# Side-chain requirements of a nanobody against a bacterial acetyltransferase

A binder at this site had to cover exposed hydrophobic side chains while finding partners for the charged and polar groups between them. The target was the [ribosomal protein bS18]-alanine N-acetyltransferase of Gammaproteobacteria, and the site spanned helices and neighbouring strands and loops. All structures and binding outcomes were predictions from modelled interfaces, not measurements.

Target sequence: MRQTQLWRLLEGERLVGHGVVQIILDEAHLLNITVKPENQGRGLGLTLLEHLMSRAYAASARECFLEVRDSNTGAFKLYERYGFNEIGRRRDYYPAVGGREDAVVMACTLVD

Starting nanobody (VHH, 112 residues): EVQLVESGGGLVQAGGSLRLSCVASGITISNAVMAWYRQPPGNERDWVATIGRFRTMYADSVKGRFTVSRDNAKNTLYLQMNSLEPEDTATYYCWDLGRDIWGQGTLVTVSS

In silico complex, binder last:
Amino acid sequence: MRQTQLWRLLEGERLVGHGVVQIILDEAHLLNITVKPENQGRGLGLTLLEHLMSRAYAASARECFLEVRDSNTGAFKLYERYGFNEIGRRRDYYPAVGGREDAVVMACTLVD
Amino acid sequence: EVQLVESGGGLVQAGGSLRLSCVASGITISNAVMAWYRQPPGNERDWVATIGRFRTMYADSVKGRFTVSRDNAKNTLYLQMNSLEPEDTATYYCWDLGRDIWGQGTLVTVSS
């Protein structure tokens, strides 16, 4: 069975981020996460990740997977800081200027 | 009625310690993603720490000095602040991310 969750993160009435997670059996797939680009002093990316992972766990997920563009070092560092590890690559997964770009595949185990 | 109420702020000398409390009523916070933010005088709100189901995460500026915890029996979130510096002077707020509920804040003043 597949379940898709869309979460919007508000700070008062102001939209500050969102995320999309797909749950298939015991696997969550983080399809999108977007937050305002405020570094260090905000913590919204990490906080939203924790929320999404908590909701995925409540929906029976025990592991989460994602793909990120090889060139997107900011997102990669965010996922690493949260606790994701690189587990592989998908060659030429994304379109890019002048051709295509690899995806880095990352995973995180959800343990309560 | 749903409320978060912070307390424990006050005047403290540099190097000192304070423990802030955030008491929740009308909701249970045992597995909620909760955060502490602070607003220095004349500045924007800054992230301090997040506690959730899987991770407890801290801003770099407070790592090793501050500890967030919760007491489920008392439905209360804590922030233990050690080795306080004048730069920690701020109004401290707790936040329930999933419900987008903020407390009214408690003022911490760190004097040199």
């Amino acid at each position: 069975m597949r379940q898709t969750q869309l979460w919007r993160l508000l700070e008062g009435e102001r939209l500050v981020g969102h995320g999309v997670v797909q749950i298939i059996l015991d696997e969550a797939h983080l399809l999108n996460i977007t937050v305002k680009p405020e570094n260090q002093g905000r913590g919204l990316g990490l906080t939203l990740l924790e929320h999404l992972m908590s909701r995925a766990y409540a929906a029976s997920a025990r592991e989460c997977f994602l793909e990120v563009r090889d060139s997107n070092t900011g997102a990669f560092k965010l996922y690493e800081r949260y606790g994701f590890n690189e587990i592989g690559r998908r060659r030429d997964y994304y379109p890019a200027v002048g051709g295509r770009e690899d995806a880095v595949v990352m995973a995180c185990t959800l343990v309560d | 009625e749903v409320q978060l109420v912070e307390s424990g702020g006050g005047l403290v000398q540099a190097g000192g310690s304070l423990r802030l409390s955030c008491v929740a009523s009308g909701i249970t916070i045992s597995n909620a993603v909760m955060a502490w933010y602070r607003q220095p005088p004349g500045n924007e709100r800054d992230w301090v720490a997040t506690i959730g189901r899987f991770r407890t995460m801290y801003a770099d500026s407070v790592k090793g000095r501050f500890t967030v915890s919760r007491d489920n029996a008392k439905n209360t979130l804590y922030l233990q602040m050690n080795s306080l510096e004048p730069e920690d002077t701020a109004t401290y707020y707790c936040w329930d991310l999933g419900r987008d509920i903020w407390g009214q804040g408690t003022l911490v003043t760190v004097s040199s």

Residues are numbered sequentially along each chain, not by an antibody scheme. Each variant was made from the best design so far, and every change was in the binder.

## The His51 surface and adjoining strand

The first variant changed Val33 to Thr in CDR1 and Gly98 to Leu in CDR3. Val33 had rested against target Glu50 and His51, while Gly98 only grazed His51. According to the prediction, the variant bound better than the starting design, and both changes were kept. Both new residues contacted His51, and Leu98 also reached target Trp7. The added hydrophobic contact may have helped, although neither change was tested alone.

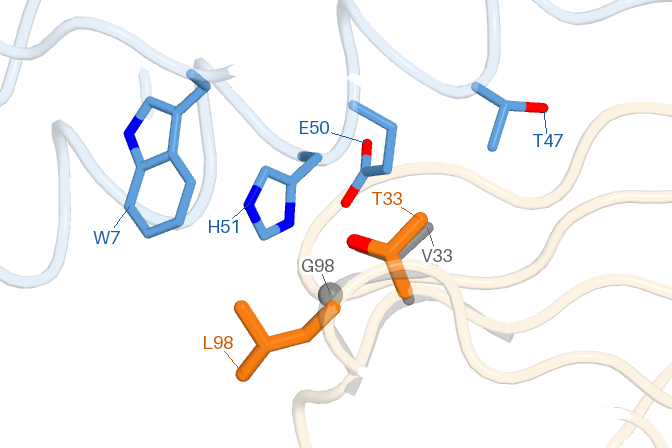
Val33 to Thr and Gly98 to Leu, with old side chains gray, new ones orange, and target Trp7, Thr47, Glu50 and His51 blue. In every panel, a dashed line is a polar contact in that particular model; the text follows the consensus of the predictions, so the two can differ.

Thr33 to Ser, beside target His51, was paired with Asp100 to Glu. Asp100 had touched target Leu10 and hydrogen-bonded to the Gly12 backbone. Predicted engagement of the target waned sharply. Ser33 scarcely reached His51, and Glu100 kept the Leu10 contact without the hydrogen bond, suggesting that side-chain length mattered at one or both positions.

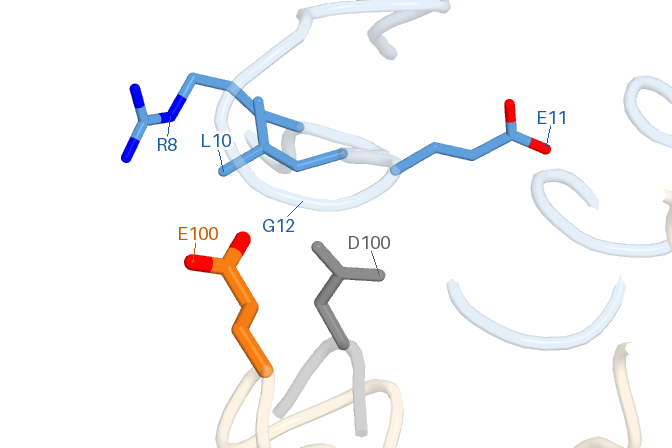
Asp100 to Glu near target Leu10, Glu11 and Gly12.

## CDR2 and its neighbours along the Glu50 helix

Phe54 to Tyr was combined with Asp100 to Asn. Phe54 had lain among target residues including Met53, Tyr57 and Leu110, and Asp100 had bonded to target Gly12. The variant was expected to lose much of its affinity, and no reliable binding pose emerged. A hydroxyl in a largely hydrophobic patch or the lost negative charge could have been responsible.

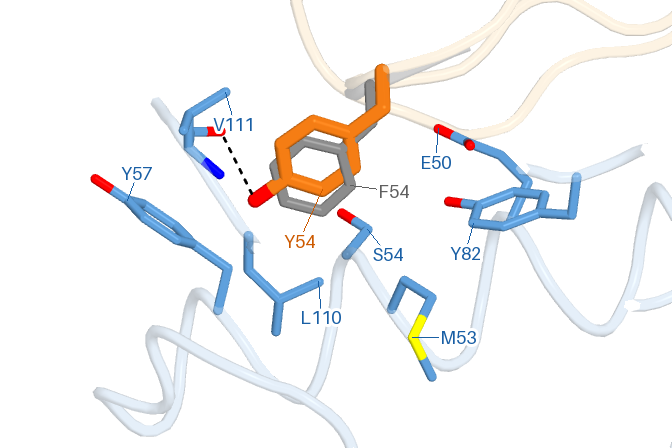
Phe54 to Tyr among target Met53, Tyr57 and Leu110.

Thr50 to Ile replaced a residue hydrogen-bonded to target Thr47. The prediction flagged it as probably far looser than the best design so far. Ile50 touched target Gly43, Leu46 and Thr47, but the broader contact apparently could not make up for the missing hydroxyl.

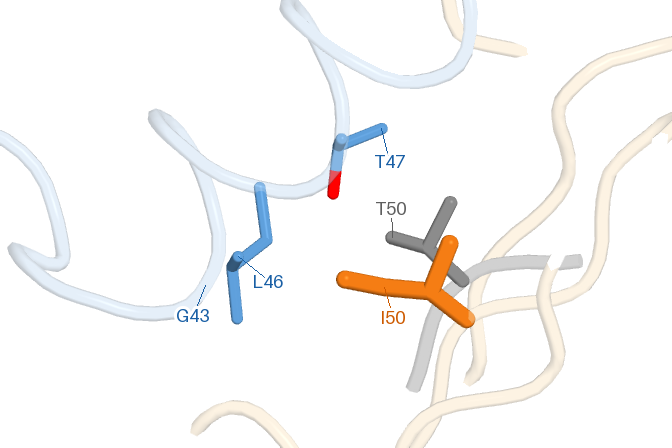
Thr50 to Ile beside target Gly43, Leu46 and Thr47.

Binder Arg55, which lay against target Tyr82 and hydrogen-bonded to its backbone, was changed to Trp. The modelled effect on binding was a severe impairment. The nanobody could not be placed with confidence, perhaps because a rigid indole could not reproduce arginine's long, flexible reach.

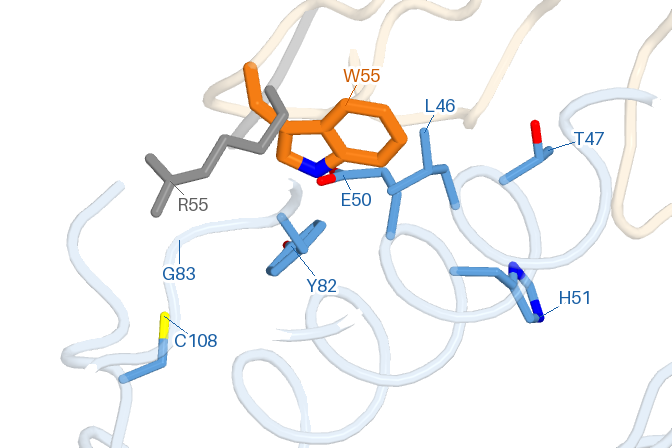
Arg55 to Trp, laid onto the earlier pose near target Glu50, Tyr82 and Gly83.

Gly52 to His came with Arg53 to Leu. Gly52 had brushed target Glu50, while Arg53 had contacted target Ser54 and Tyr57 and formed a salt bridge with Asp112. The variant was predicted to bind far worse, and its pose was uncertain. Crowding where glycine had been, or the loss of arginine's polar contacts, might explain this.

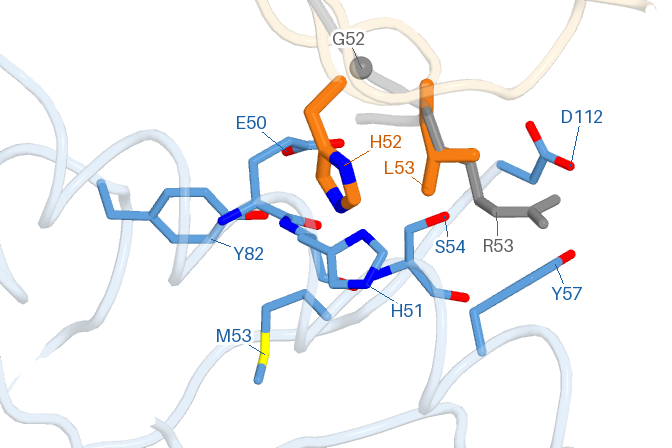
Gly52 to His and Arg53 to Leu, laid onto the earlier pose near target Glu50, Tyr57 and Asp112.

Phe54 to Leu altered the side chain lying against target Met53, Tyr57, Leu110 and Val111. Computed engagement intensified, and the change was carried forward. Leu54 kept most of that patch and its backbone hydrogen bond to target Glu50, but no longer reached Val111. Elsewhere, binder Thr33 and Tyr37 gained hydrogen bonds to target His51 and the Arg42 backbone, respectively, while Arg53 lost its bond to target Ser54. The smaller side chain may have let the whole nanobody settle more favorably.

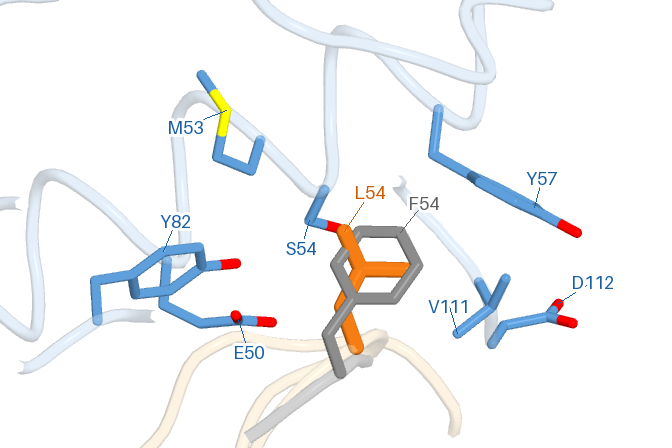
Phe54 to Leu among target Met53, Tyr57 and Val111.

Thr33 to Pro and Leu54 to Tyr replaced the partner of target His51 and the occupant of the Met53 patch. A large loss of affinity was expected, with no dependable pose. Proline lacks threonine's hydroxyl and restricts the backbone, and tyrosine adds bulk and polarity, so either could have disturbed the fit.

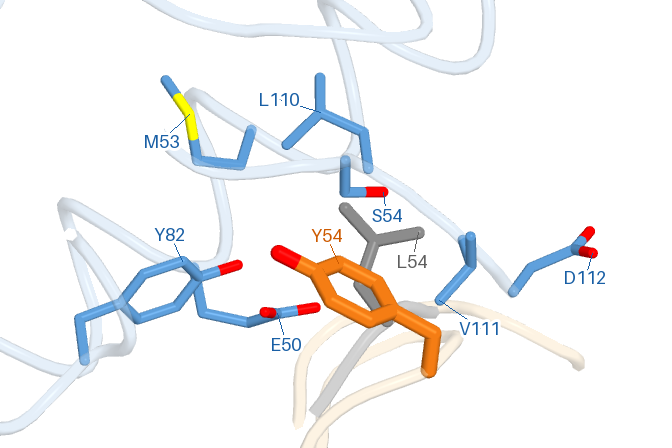
Leu54 to Tyr, laid onto the earlier pose near target Met53, Leu110 and Asp112.

Arg53 to Tyr and Arg55 to Pro exchanged the binder arginines that met target Asp112 and Tyr82, respectively. Modelling flagged the pair as probably much looser and left the orientation unresolved. Both positive charges were gone, and proline may also have distorted the turn whose backbone held target Glu50.

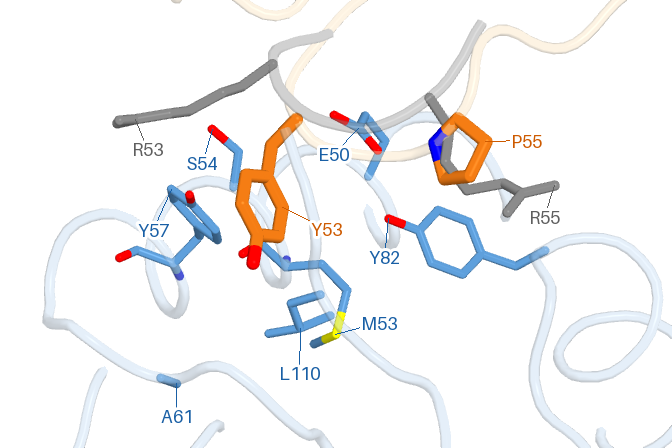
Arg53 to Tyr and Arg55 to Pro, laid onto the earlier pose near target Glu50, Tyr57 and Tyr82.

Thr33 to Lys and Leu98 to Lys changed two residues touching target His51, the latter also touching Trp7. The predicted result was a major impairment, without a credible pose. Long, charged side chains may have been costly to bury against these rings.

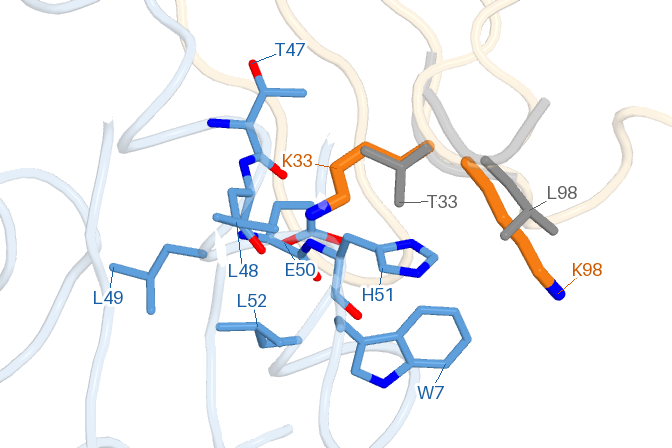
Thr33 to Lys and Leu98 to Lys, laid onto the earlier pose near target Trp7 and His51.

Arg55 to Gly and Met57 to Tyr altered two binder contacts with target Tyr82, with Met57 also touching target Leu46. According to the prediction, binding was far worse, and no clear placement was found. Glycine's lack of a side chain or crowding by tyrosine could account for this.

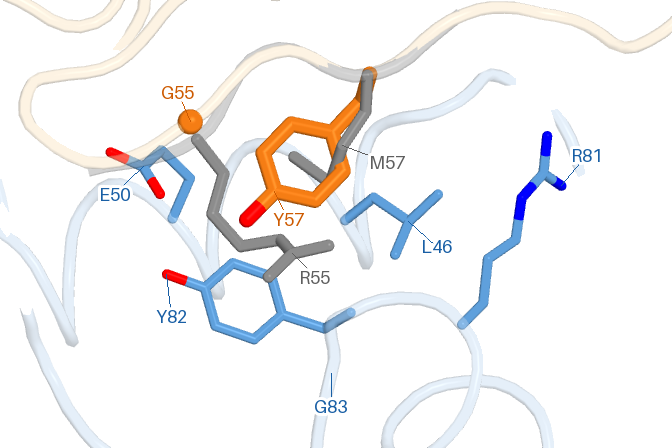
Arg55 to Gly and Met57 to Tyr, laid onto the earlier pose near target Leu46 and Tyr82.

## The Leu9 and Tyr57 flanks

Arg53 to Gln was paired with Leu97 to Met. Arg53 had met target Tyr57 and Asp112, and Leu97 had lain against target Leu9, Thr47 and His51. Modelled engagement strengthened, and both changes were retained. Gln53 gave up the Tyr57 contact and the salt bridge, kept its backbone bond to Glu50, and hydrogen-bonded to the target's Arg55. Met97 had the same partners as leucine. The gain could reflect removal of a positive charge near that target arginine, a closer fit by flexible methionine, or both.

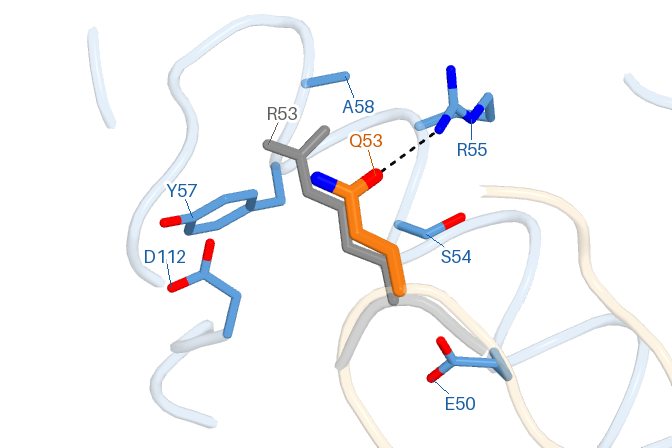
Arg53 to Gln near target Glu50, Arg55, Tyr57 and Asp112.

Thr50 to Leu and Leu54 to Tyr changed the residues facing target Thr47 and the Met53 patch. The variant was expected to lose affinity heavily and had no trustworthy pose. Leucine, like isoleucine earlier, could not supply the hydrogen bond to Thr47, though the tyrosine may also have contributed.

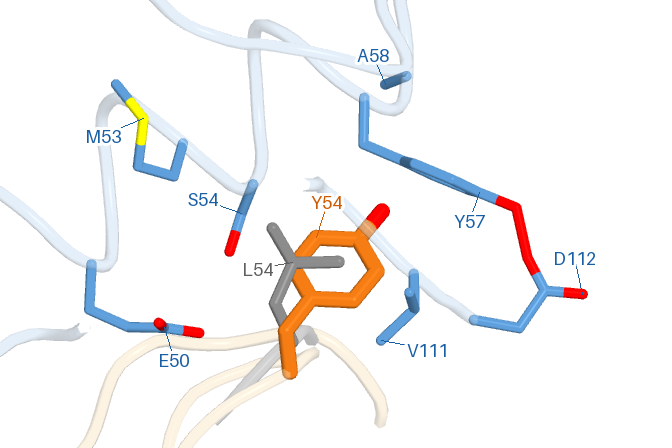
Leu54 to Tyr among target Met53, Tyr57 and Val111.

Leu54 to Val and Arg55 to Ala shortened the binder side chains on target Met53 and Tyr82. The prediction marked this variant as probably far looser, with its position undetermined. The shorter residues presumably fell short of one or both surfaces.

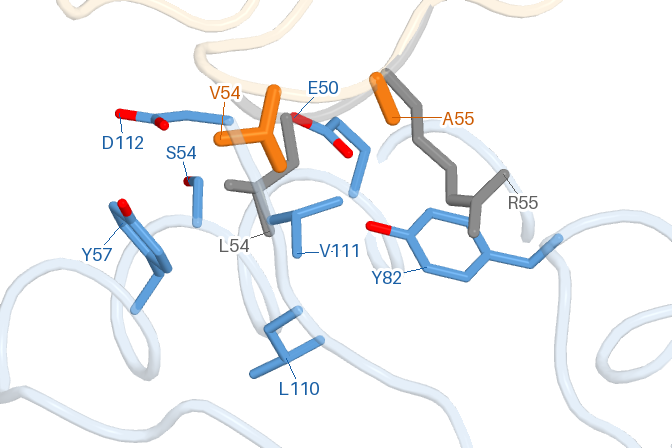
Leu54 to Val and Arg55 to Ala, laid onto the earlier pose near target Tyr57, Tyr82 and Leu110.

Gly52 to Ser, at the edge of target Glu50, accompanied Trp95 to Tyr, where the indole had covered target Leu9 and Leu44. The computed outcome was a severe impairment, and no reliable complex emerged. Serine may have strained the CDR2 turn, or the smaller ring may have covered the leucines poorly.

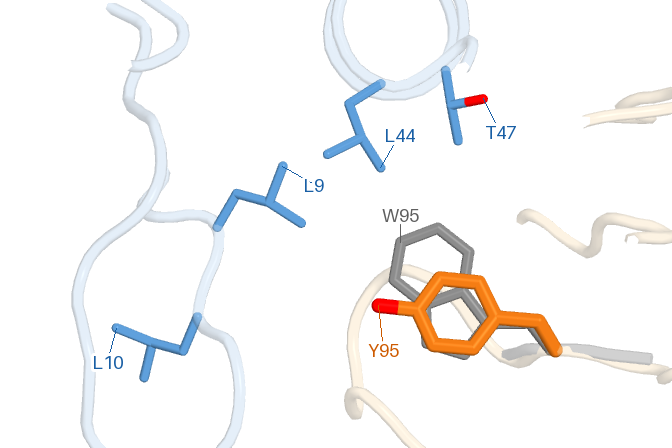
Trp95 to Tyr, laid onto the earlier pose near target Leu9 and Leu44.

## The Arg81 and Tyr82 edge

Leu54 to Phe, in the target's Met53 patch, was combined with Tyr58 to Trp, at a position whose backbone bonded to target Arg81. The variant was predicted to bind much worse. Trp58 kept that bond and Phe54 regained target Val111, but binder Thr33 lost its hold on target His51. This fitted the earlier preference for leucine, although Trp58 could have shared responsibility.

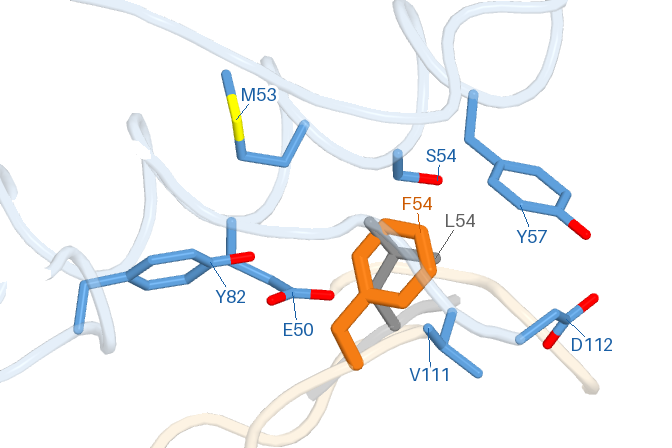
Leu54 to Phe among target Met53, Tyr57 and Val111.

Ala59 to Thr enlarged a residue that only skimmed target Arg81. Predicted engagement fell steeply, and the pose became uncertain. The slight original contact did not explain so large an effect.

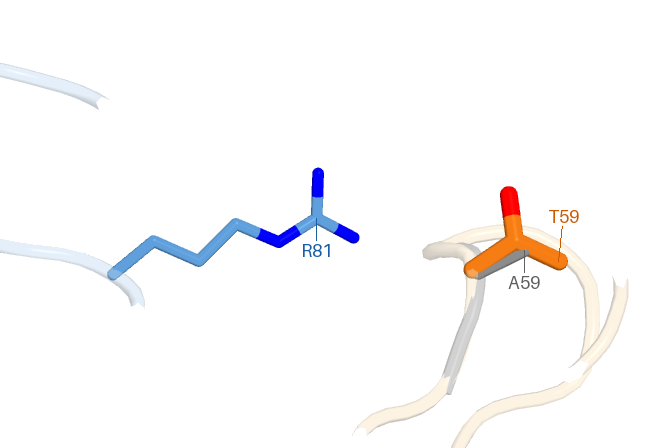
Ala59 to Thr, laid onto the earlier pose beside target Arg81.

Binder Arg55, still bonded to target Glu50 and Tyr82, was changed to Ser. A large drop in affinity was expected, with no convincing pose. Since small serine and bulky tryptophan each fared badly alone, the position probably depended on arginine's combination of reach, charge and hydrogen-bond donors.

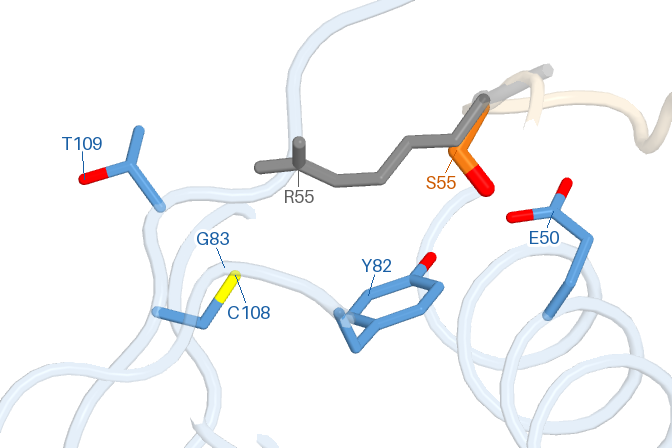
Arg55 to Ser, laid onto the earlier pose near target Glu50, Tyr82 and Gly83.

## CDR1 at Thr47 and His51

Thr33 to Arg replaced a residue that touched target Thr47 and hydrogen-bonded to His51. The modelled effect was a large impairment. Arg33 lay against target Glu50 instead, and framework Tyr37 and Trp47 lost contacts with target Arg42, suggesting that the long side chain had shifted the nanobody.

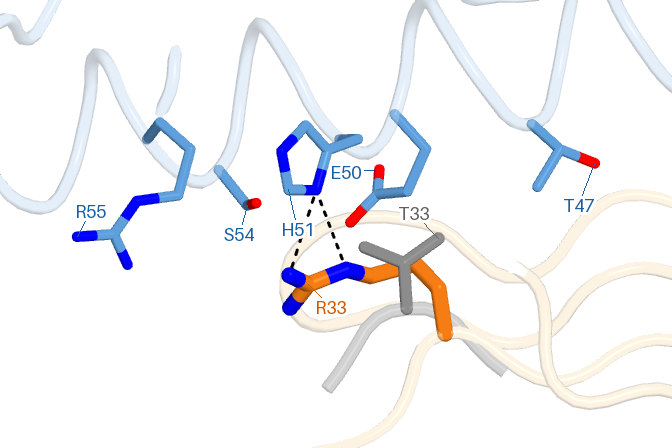
Thr33 to Arg near target Thr47, Glu50 and His51.

## The whole interface

The best design overall carried Val33 to Thr, Arg53 to Gln, Phe54 to Leu, Leu97 to Met and Gly98 to Leu. It was predicted to bind far better than the starting design, with a confidently modelled interface.

Final sequence: EVQLVESGGGLVQAGGSLRLSCVASGITISNATMAWYRQPPGNERDWVATIGQLRTMYADSVKGRFTVSRDNAKNTLYLQMNSLEPEDTATYYCWDMLRDIWGQGTLVTVSS

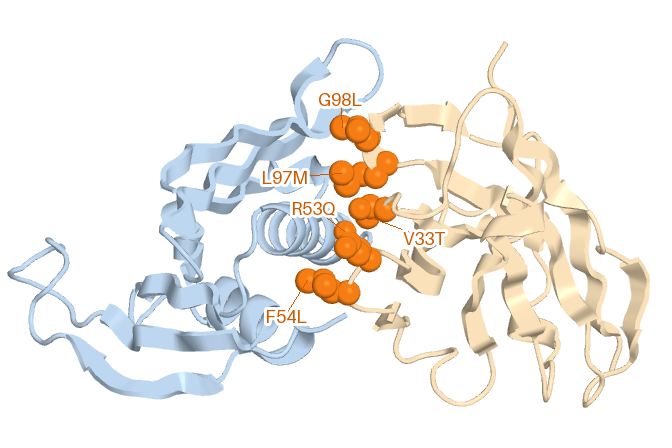
The final complex, with the target pale blue, the binder pale orange and the changed side chains as orange spheres.

The predictions favored a binder whose backbone at positions 53 to 55 hydrogen-bonded to target Glu50. Single changes supported leucine over phenylalanine at binder position 54, arginine at 55 for target Tyr82, alanine at 59, and compact, hydrogen-bonding threonines at 33 and 50 for target His51 and Thr47. Paired changes gave less direct support for the binder's neutral, polar Gln53, for hydrophobic Trp95, Met97 and Leu98 over the target strand bearing Trp7 and Leu9, and for keeping Gly52, Met57 and Asp100.

The predictions argued against long, positively charged residues at binder position 33, purely hydrophobic ones at 50, and every tested replacement of Arg55. Tyrosine at 54 and prolines in the contact loops also appeared unfavorable, though only alongside other changes. Overall, the modelled site preferred moderately sized hydrophobic side chains set around preserved hydrogen bonds.